# A minibinder against a SleB domain protein from Opitutus

## The starting interface

The starting design, a 77-residue minibinder, paired its short strand with a strand of the target, the cell wall hydrolase SleB domain-containing protein of Opitutus sp. ER46. All structures and binding effects described here were computed, not measured.

Target sequence: MSCLHAGAIPYIVPPETPQTFSPTRPSSIAAPSILVSIPKYELSDADRQTIAACLILEAASQGDFGMRAVMSVIRNRARELPELFVPTVMKGKQFSALNSVTSGRESLRRLVARAQRDRMWPVALRIVDEAAGPKWHDPTGGATHYTRTGERTTWTRSLARTTTIGRHAFYR

Starting binder: MADPIEFTPDQLFDLLDELGEDSPVVRRFRRKLERIRRLAAEGNEEEARRVARSGGGDREMRRLRNRLRRLYERRQQ

Structure prediction before any mutation:
Amino acid sequence: MSCLHAGAIPYIVPPETPQTFSPTRPSSIAAPSILVSIPKYELSDADRQTIAACLILEAASQGDFGMRAVMSVIRNRARELPELFVPTVMKGKQFSALNSVTSGRESLRRLVARAQRDRMWPVALRIVDEAAGPKWHDPTGGATHYTRTGERTTWTRSLARTTTIGRHAFYR
Amino acid sequence: MADPIEFTPDQLFDLLDELGEDSPVVRRFRRKLERIRRLAAEGNEEEARRVARSGGGDREMRRLRNRLRRLYERRQQ
């Protein structure tokens, strides 16, 4: 299972299958590497703006740190996969800020336009880009849920409180 | 920037083992990798390359490939 070299990617040289006749060719000139190319996933600009708008409408009043906390919940629920950020925030009224869009009362374009007017818009975009990248610090202790402080829901009794950031209590 | 990473089938098998998940999409991807190796071992390198370049059209397969790439990238840190 040796490969000829077809690219610059390092690869694990597979062990040669034993044979009754040893070929005279060196195993190190083995068959070319058959390579599988996997491109980098990048959030579309539309997806970036959708998530940034969610951060603005959920937590802009709580600044950078509050928006990072909400972004961490999105990221944790999306299993750290940026291609799942938008489906995650759009699923079944999971984030109240997007209820107008998921109910059909407002287009996503109009919601994003409203959020873009907030002074924190550039901060929200930066947070989204960081969360989509390889390095992220989660200040929520791995939270998958949050609610306003003092709010009681059925699930708060079944989950562990991890922290409070701004006006939100976070749970795992 | 969408810089692709090129993987050998063996590298991808190792990443799948590390992921530790058994699902229909994982089983499909393992079968594809086995087919690539068989074709290459039979000397049918052109077809092996065609198979390696094909697929990934459905959402679940694209997500699995992205997960494997991210796992690889985390190892490189």

Binder Ile5 and Phe7 formed backbone hydrogen bonds with target Ile38 and Val36, respectively. Binder helices 2 and 3 met target Ile34, while helix 4 reached from the target's strand to its Leu81–Glu83 patch. Each trial edited the incumbent, the best design so far, and was compared with it.

## The paired strand and its surroundings

Trial 1, p.Arg65Leu, replaced a helix 4 arginine that hydrogen-bonded to the backbone of target Ser37 and lay against Ile38. The predicted verdict was an impaired binder. No reliable pose emerged. Leucine cannot make that bond, although this alone need not explain the loss.

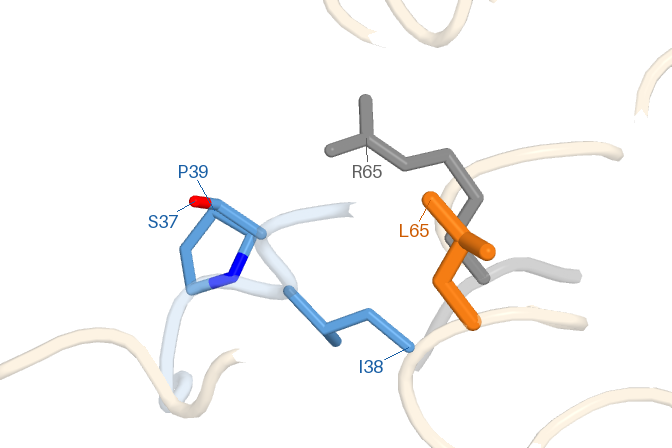
The binder's p.Arg65Leu edit beside target Ser37, Ile38 and Pro39, with the old side chain gray, the new one orange and target residues blue. The close-ups each come from a single predicted structure, whose polar contacts are dashed; a bond that most other predictions lack is treated as absent in the text.

Trial 2 combined p.Asp3Ser/p.Pro4Asp/p.Ile5Val/p.Asp10Glu. Asp3 and Pro4 grazed the target around Pro39, Ile5 paired with target Ile38, and Asp10 had no stable contact. The variant was predicted to be less able to bind. Its placement was uncertain, leaving the cause unresolved.

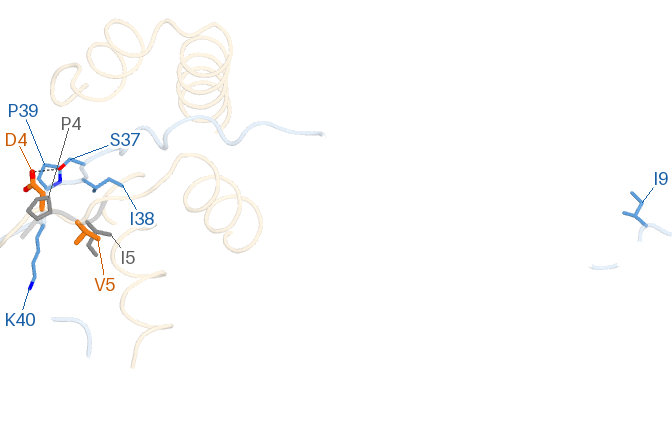
The p.Pro4Asp/p.Ile5Val edits near target Ser37 to Lys40.

In trial 3, p.Phe7Tyr/p.Gln11Glu/p.Glu45Arg, Phe7 had paired with target Val36 and rested on Ile38, Gln11 had no lasting contact, and Glu45 had touched target Pro32. Compared with the incumbent, these edits produced far looser predicted binding. No dependable pose remained. A hydroxyl may suit Phe7's nonpolar setting poorly, but the charge changes could also have contributed.

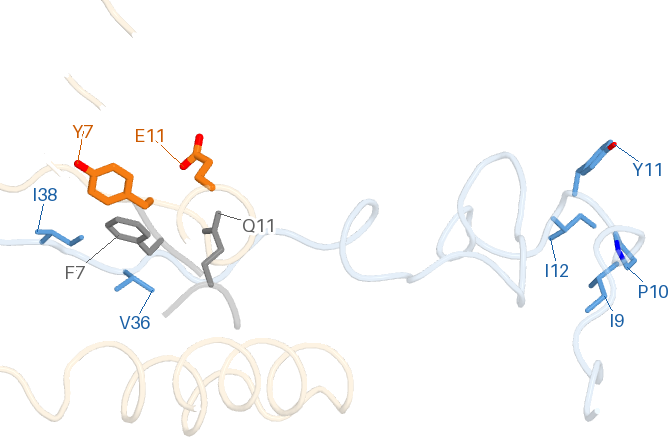
The p.Phe7Tyr/p.Gln11Glu edits with target Ile9 to Ile12, Val36 and Ile38.

Trial 4 made p.Pro4Asp alone, at the loop residue skimming target Ser37 to Pro39. Binding was expected to be on par with the incumbent's. The aspartate hydrogen-bonded to Ser37 and lay against Pro39 without evident benefit, so trial 2's loss probably required its other edits.

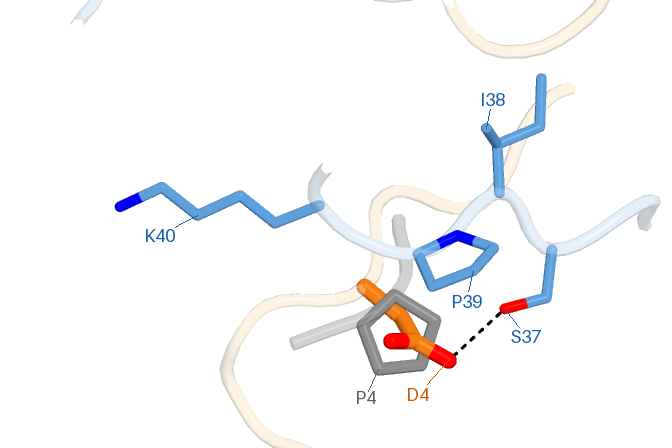
The p.Pro4Asp edit beside target Ser37 to Lys40.

Trial 5 isolated p.Gln11Glu, at a helix 1 position without a steady target partner. If this edit were made, the prediction indicated, binding would probably be compromised. The complex could not be placed with confidence. Contacts offered no explanation, but the added negative charge may account for part of trial 3's loss.

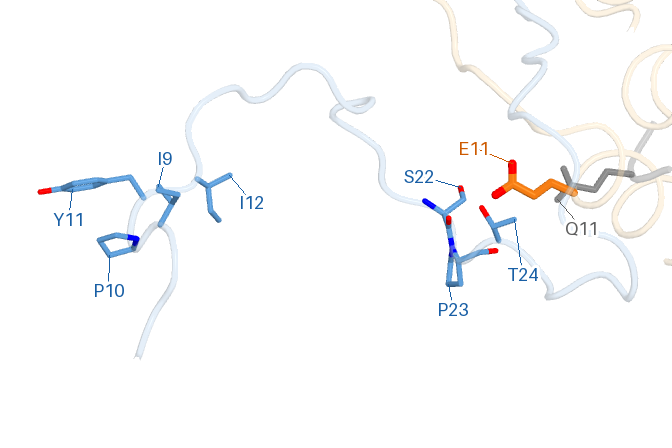
The p.Gln11Glu edit with target Ile9 to Ile12 and Ser22 to Thr24.

Trial 6 introduced p.Glu6Ala/p.Asp10Asn/p.Leu12Phe/p.Gln77Trp. Glu6 had lain against target Leu35 and Ser37, and Leu12 against Val36; Asp10 was free, and Gln77 brushed target Pro134 and Lys135. The computed verdict was a severely impaired binder. No trustworthy pose was found. Lost packing at position 6 or crowding at 12 were plausible, unseparated causes.

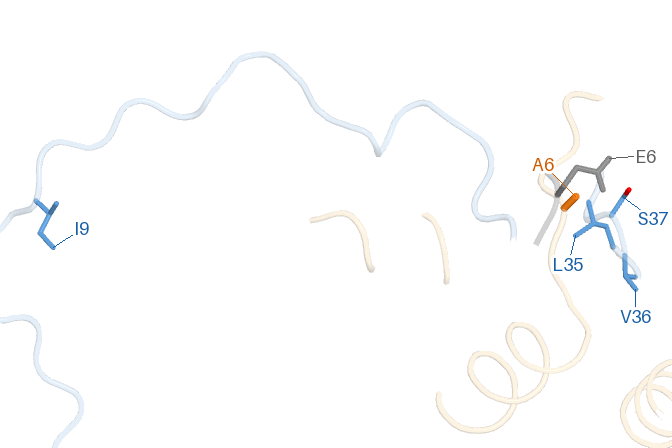
The p.Glu6Ala edit beside target Leu35, Val36 and Ser37.

Trial 7 comprised p.Pro4Ser/p.Asp14Leu/p.Glu45Asp/p.Arg65Gln. Pro4 had skimmed the target's strand, Asp14 had no steady partner, Glu45 had met target Pro32, and Arg65 had engaged Ser37 and Ile38. The variant was modelled as less able to bind. In a shifted pose, Asp45 met target Ile34, and Gln65 kept Ile38 but lacked the Ser37 bond. New backbone bonds to target Pro39 and Lys40 apparently did not compensate for helix 4 losing its contacts with Pro82 and Glu83.

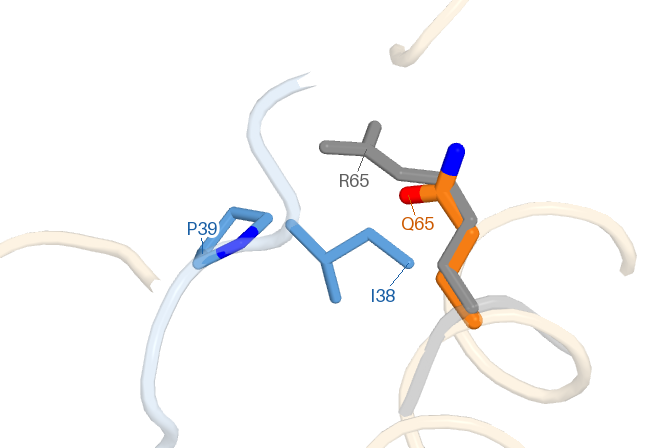
The p.Arg65Gln edit beside target Ile38 and Pro39.

## The helices and the patch around target Leu81

Trial 8, p.Gln11Met/p.Arg37Leu/p.Arg74Lys, altered two residues without stable contacts and Arg74, which grazed target Glu80. Relative to the incumbent, it produced tighter predicted binding, and all three edits were carried forward. Lys74 formed a salt bridge with Glu80 and binder Glu45 gained contact with target Ile34, while Met11 and Leu37 stayed unengaged. The charge pair may have helped, but was not tested alone.

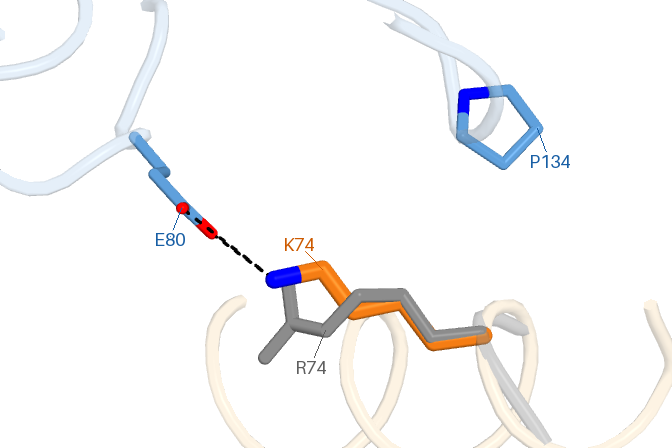
The p.Arg74Lys edit with target Glu80 and Pro134.

Trial 9 made p.Pro4Tyr/p.Phe7Tyr/p.Ile36Leu/p.Arg53Glu. Pro4 and Phe7 had lain along the target's strand, Ile36 had rested on target Ile34, and Arg53 had no regular partner. Binding was expected to be much weaker than the incumbent's. The pose was unresolved. Tyr7 had now appeared in two large losses, making it suspect, although never in isolation.

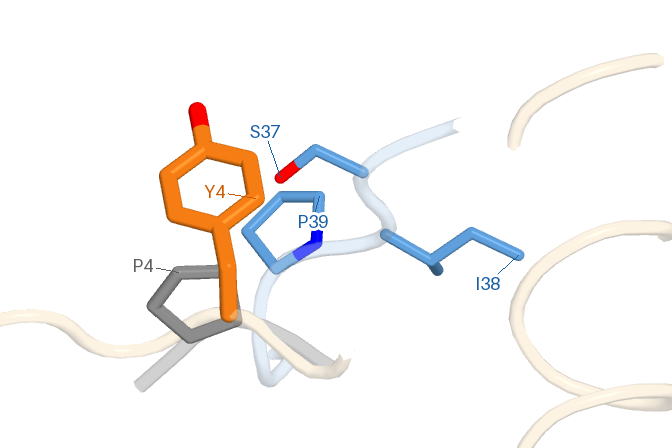
The p.Pro4Tyr edit beside target Ser37, Ile38 and Pro39.

Trial 10, p.Asn66Gly, removed a helix 4 side chain that hydrogen-bonded to target Glu83. With this edit, modelled binding was greatly improved, and the variant became the incumbent. Gly66 only brushed target Ile38, Tyr41 and Glu83, but the pose shifted. Binder Arg62 reached target Tyr41 and the Glu42 backbone, and binder Arg70 moved away from the like-charged target Arg75, although some packing on Ile34 and Leu81 was lost. Glycine usually destabilizes helices, yet here the room it made probably let helix 4 settle more favorably.

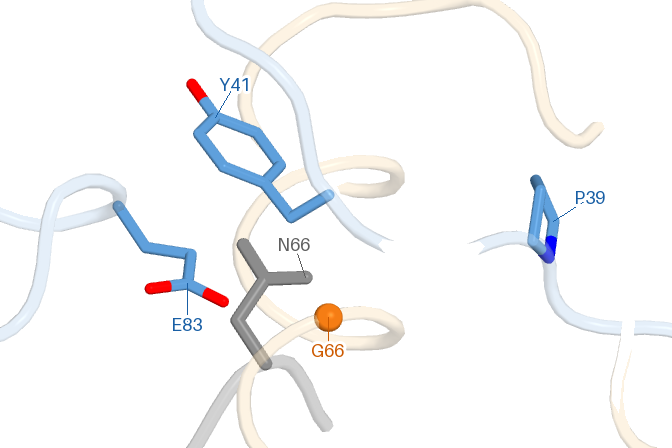
The p.Asn66Gly edit among target Pro39, Tyr41 and Glu83.

Trial 11 combined p.Asp14Glu/p.Leu19Ile/p.Arg67Phe/p.Arg70Ala. The first two positions lacked steady contacts. Arg67 lay on target Glu83 and Leu84, close to the positive Arg79, while Arg70 touched Pro82 and formed a salt bridge with Glu83. The predicted verdict was an improved binder, and all four edits were kept. Phe67 packed against target Arg79, Leu81 and Leu84, and Ala70 against Leu81. Binder Arg59 gained target Ser44 and Ala46, while Arg62 left Tyr41. Exchanging charge repulsion for nonpolar packing plausibly outweighed the lost salt bridge, though no edit could be credited individually.

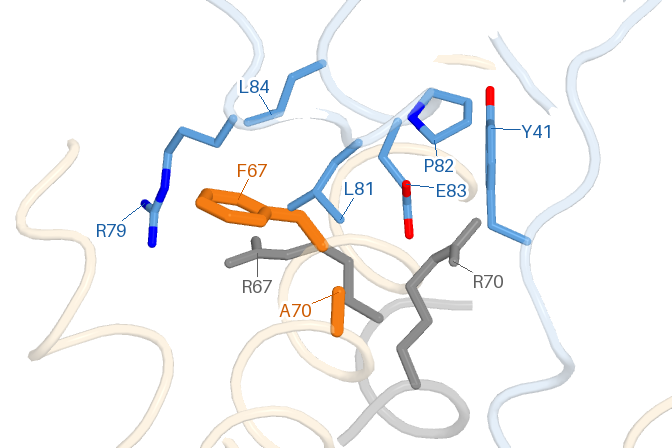
The p.Arg67Phe/p.Arg70Ala edits with target Tyr41, Arg79 and Leu81 to Leu84.

## The flanks of the target strand

In trial 12, p.Glu6Arg/p.Leu37Lys/p.Arg65Phe, Glu6 had touched target Leu35 and Arg65 target Ile38, both also hydrogen-bonding to Ser37; Leu37 was unengaged. The variant was predicted to be about as able to bind, and the incumbent stayed. The pose shifted and both bonds disappeared, but Arg6 and Phe65 preserved the packing, which seemed to matter more.

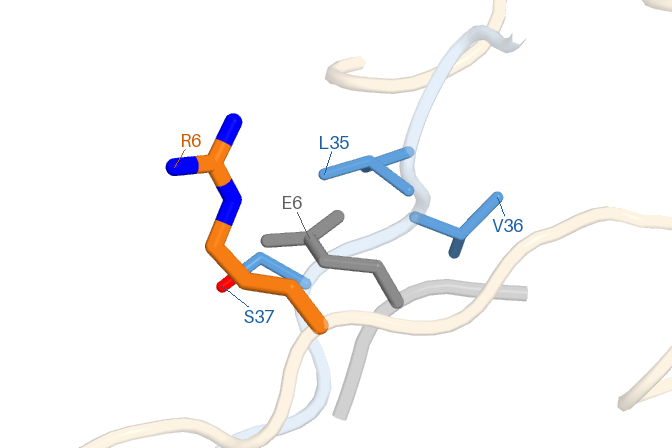
The p.Glu6Arg edit beside target Leu35, Val36 and Ser37.

Trial 13 introduced p.Leu12Asp/p.Glu42Tyr/p.Arg69Glu/p.Ala70Leu. Leu12 had covered target Val36, Glu42 was free, and Ala70 had met target Leu81. Arg69 had bonded to the backbone of target Ile38 and lain along Ile38 to Lys40. Against the incumbent, the edits produced much looser computed binding. No credible pose survived. A charge against Val36, loss of the arginine's hydrogen bond, or crowding at Leu81 could each have contributed.

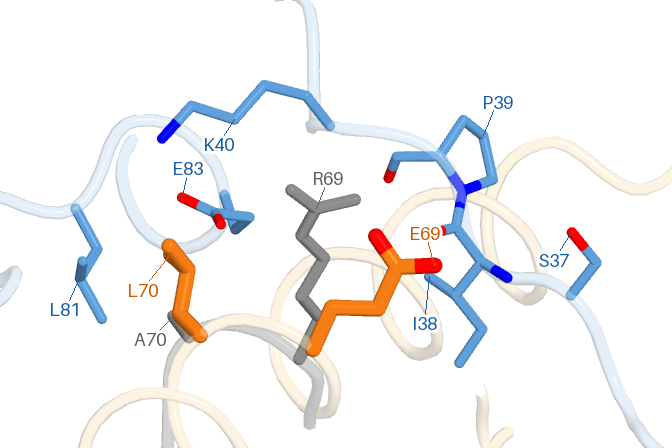
The p.Arg69Glu/p.Ala70Leu edits with target Ser37 to Lys40, Leu81 and Glu83.

Trial 14, p.Ala2Glu, changed a loop residue that brushed target Lys40. Binding was expected to match the incumbent's. Glu2 likewise only grazed the lysine and formed no salt bridge, perhaps because the chain end was mobile.

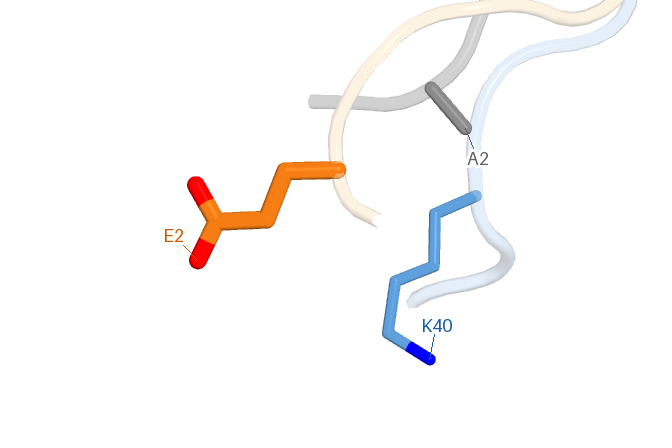
The p.Ala2Glu edit near target Lys40.

Trial 15 made p.Pro4Gly/p.Gly56Asp/p.Arg65Gln. Pro4 had rested on target Pro39, Gly56 had no steady contact, and Arg65 had engaged target Ser37 and Ile38. These edits were predicted to leave binding essentially untouched. Gly4 made only glancing contact and Gln65 retained Ile38, while positions 6 and 65 lost their bonds to Ser37. Those bonds again appeared dispensable, leaving leucine's effect in trial 1 unexplained.

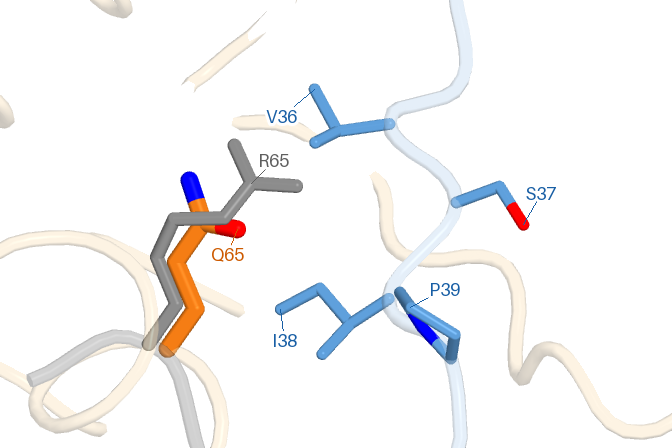
The p.Arg65Gln edit beside target Val36 to Pro39.

Trial 16, p.Ala52Ile, enlarged a helix 3 residue that skimmed target Ile34 to Val36. The modelled verdict was an equivalent binder, so the incumbent was retained. Ile52 packed on Val36, but binder Ile36 and Ala48 lost target Ile34, suggesting that one nonpolar contact had been traded for others.

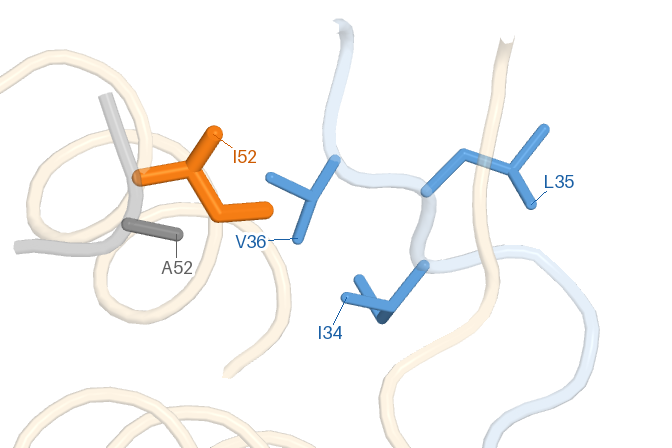
The p.Ala52Ile edit beside target Ile34, Leu35 and Val36.

## The interface as a whole

The best design came from trial 11 and carried p.Gln11Met/p.Asp14Glu/p.Leu19Ile/p.Arg37Leu/p.Asn66Gly/p.Arg67Phe/p.Arg70Ala/p.Arg74Lys. It was predicted to bind far better than the starting design, with a confidently modelled interface.

Final binder: MADPIEFTPDMLFELLDEIGEDSPVVRRFRRKLERILRLAAEGNEEEARRVARSGGGDREMRRLRGFLRALYEKRQQ

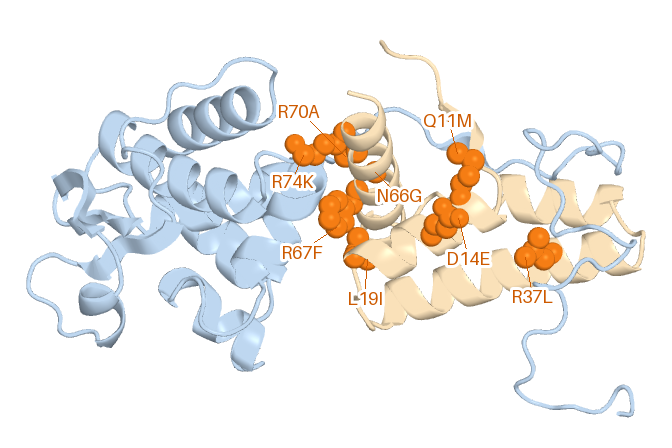
The final complex, with the target pale blue, the binder pale orange and side chains differing from the start as orange spheres.

The predictions favored backbone pairing from binder Ile5 and Phe7 to target Ile38 and Val36, supported by nonpolar side chains: Phe7 on Ile38, Leu12 on Val36, and Ile36 and Ala48 on Ile34. On helix 4, they most clearly favored glycine over asparagine at 66 and, as part of a group, an aromatic ring at 67 and a small residue at 70 against the target's Leu81 patch. Arg69 held the target's backbone at Ile38, and Arg59 and Arg63 formed salt bridges with target Asp47, although none was tested alone.

Binder positions 2 and 4 tolerated change, and long side chains at 6 and 65 could do without bonds to target Ser37. The predictions argued directly against Glu11 and Leu65. On the weaker evidence of combined edits, they also discouraged tyrosine at 7, charge or extra bulk at 12, an acid at 69, and positive charge facing target Arg79.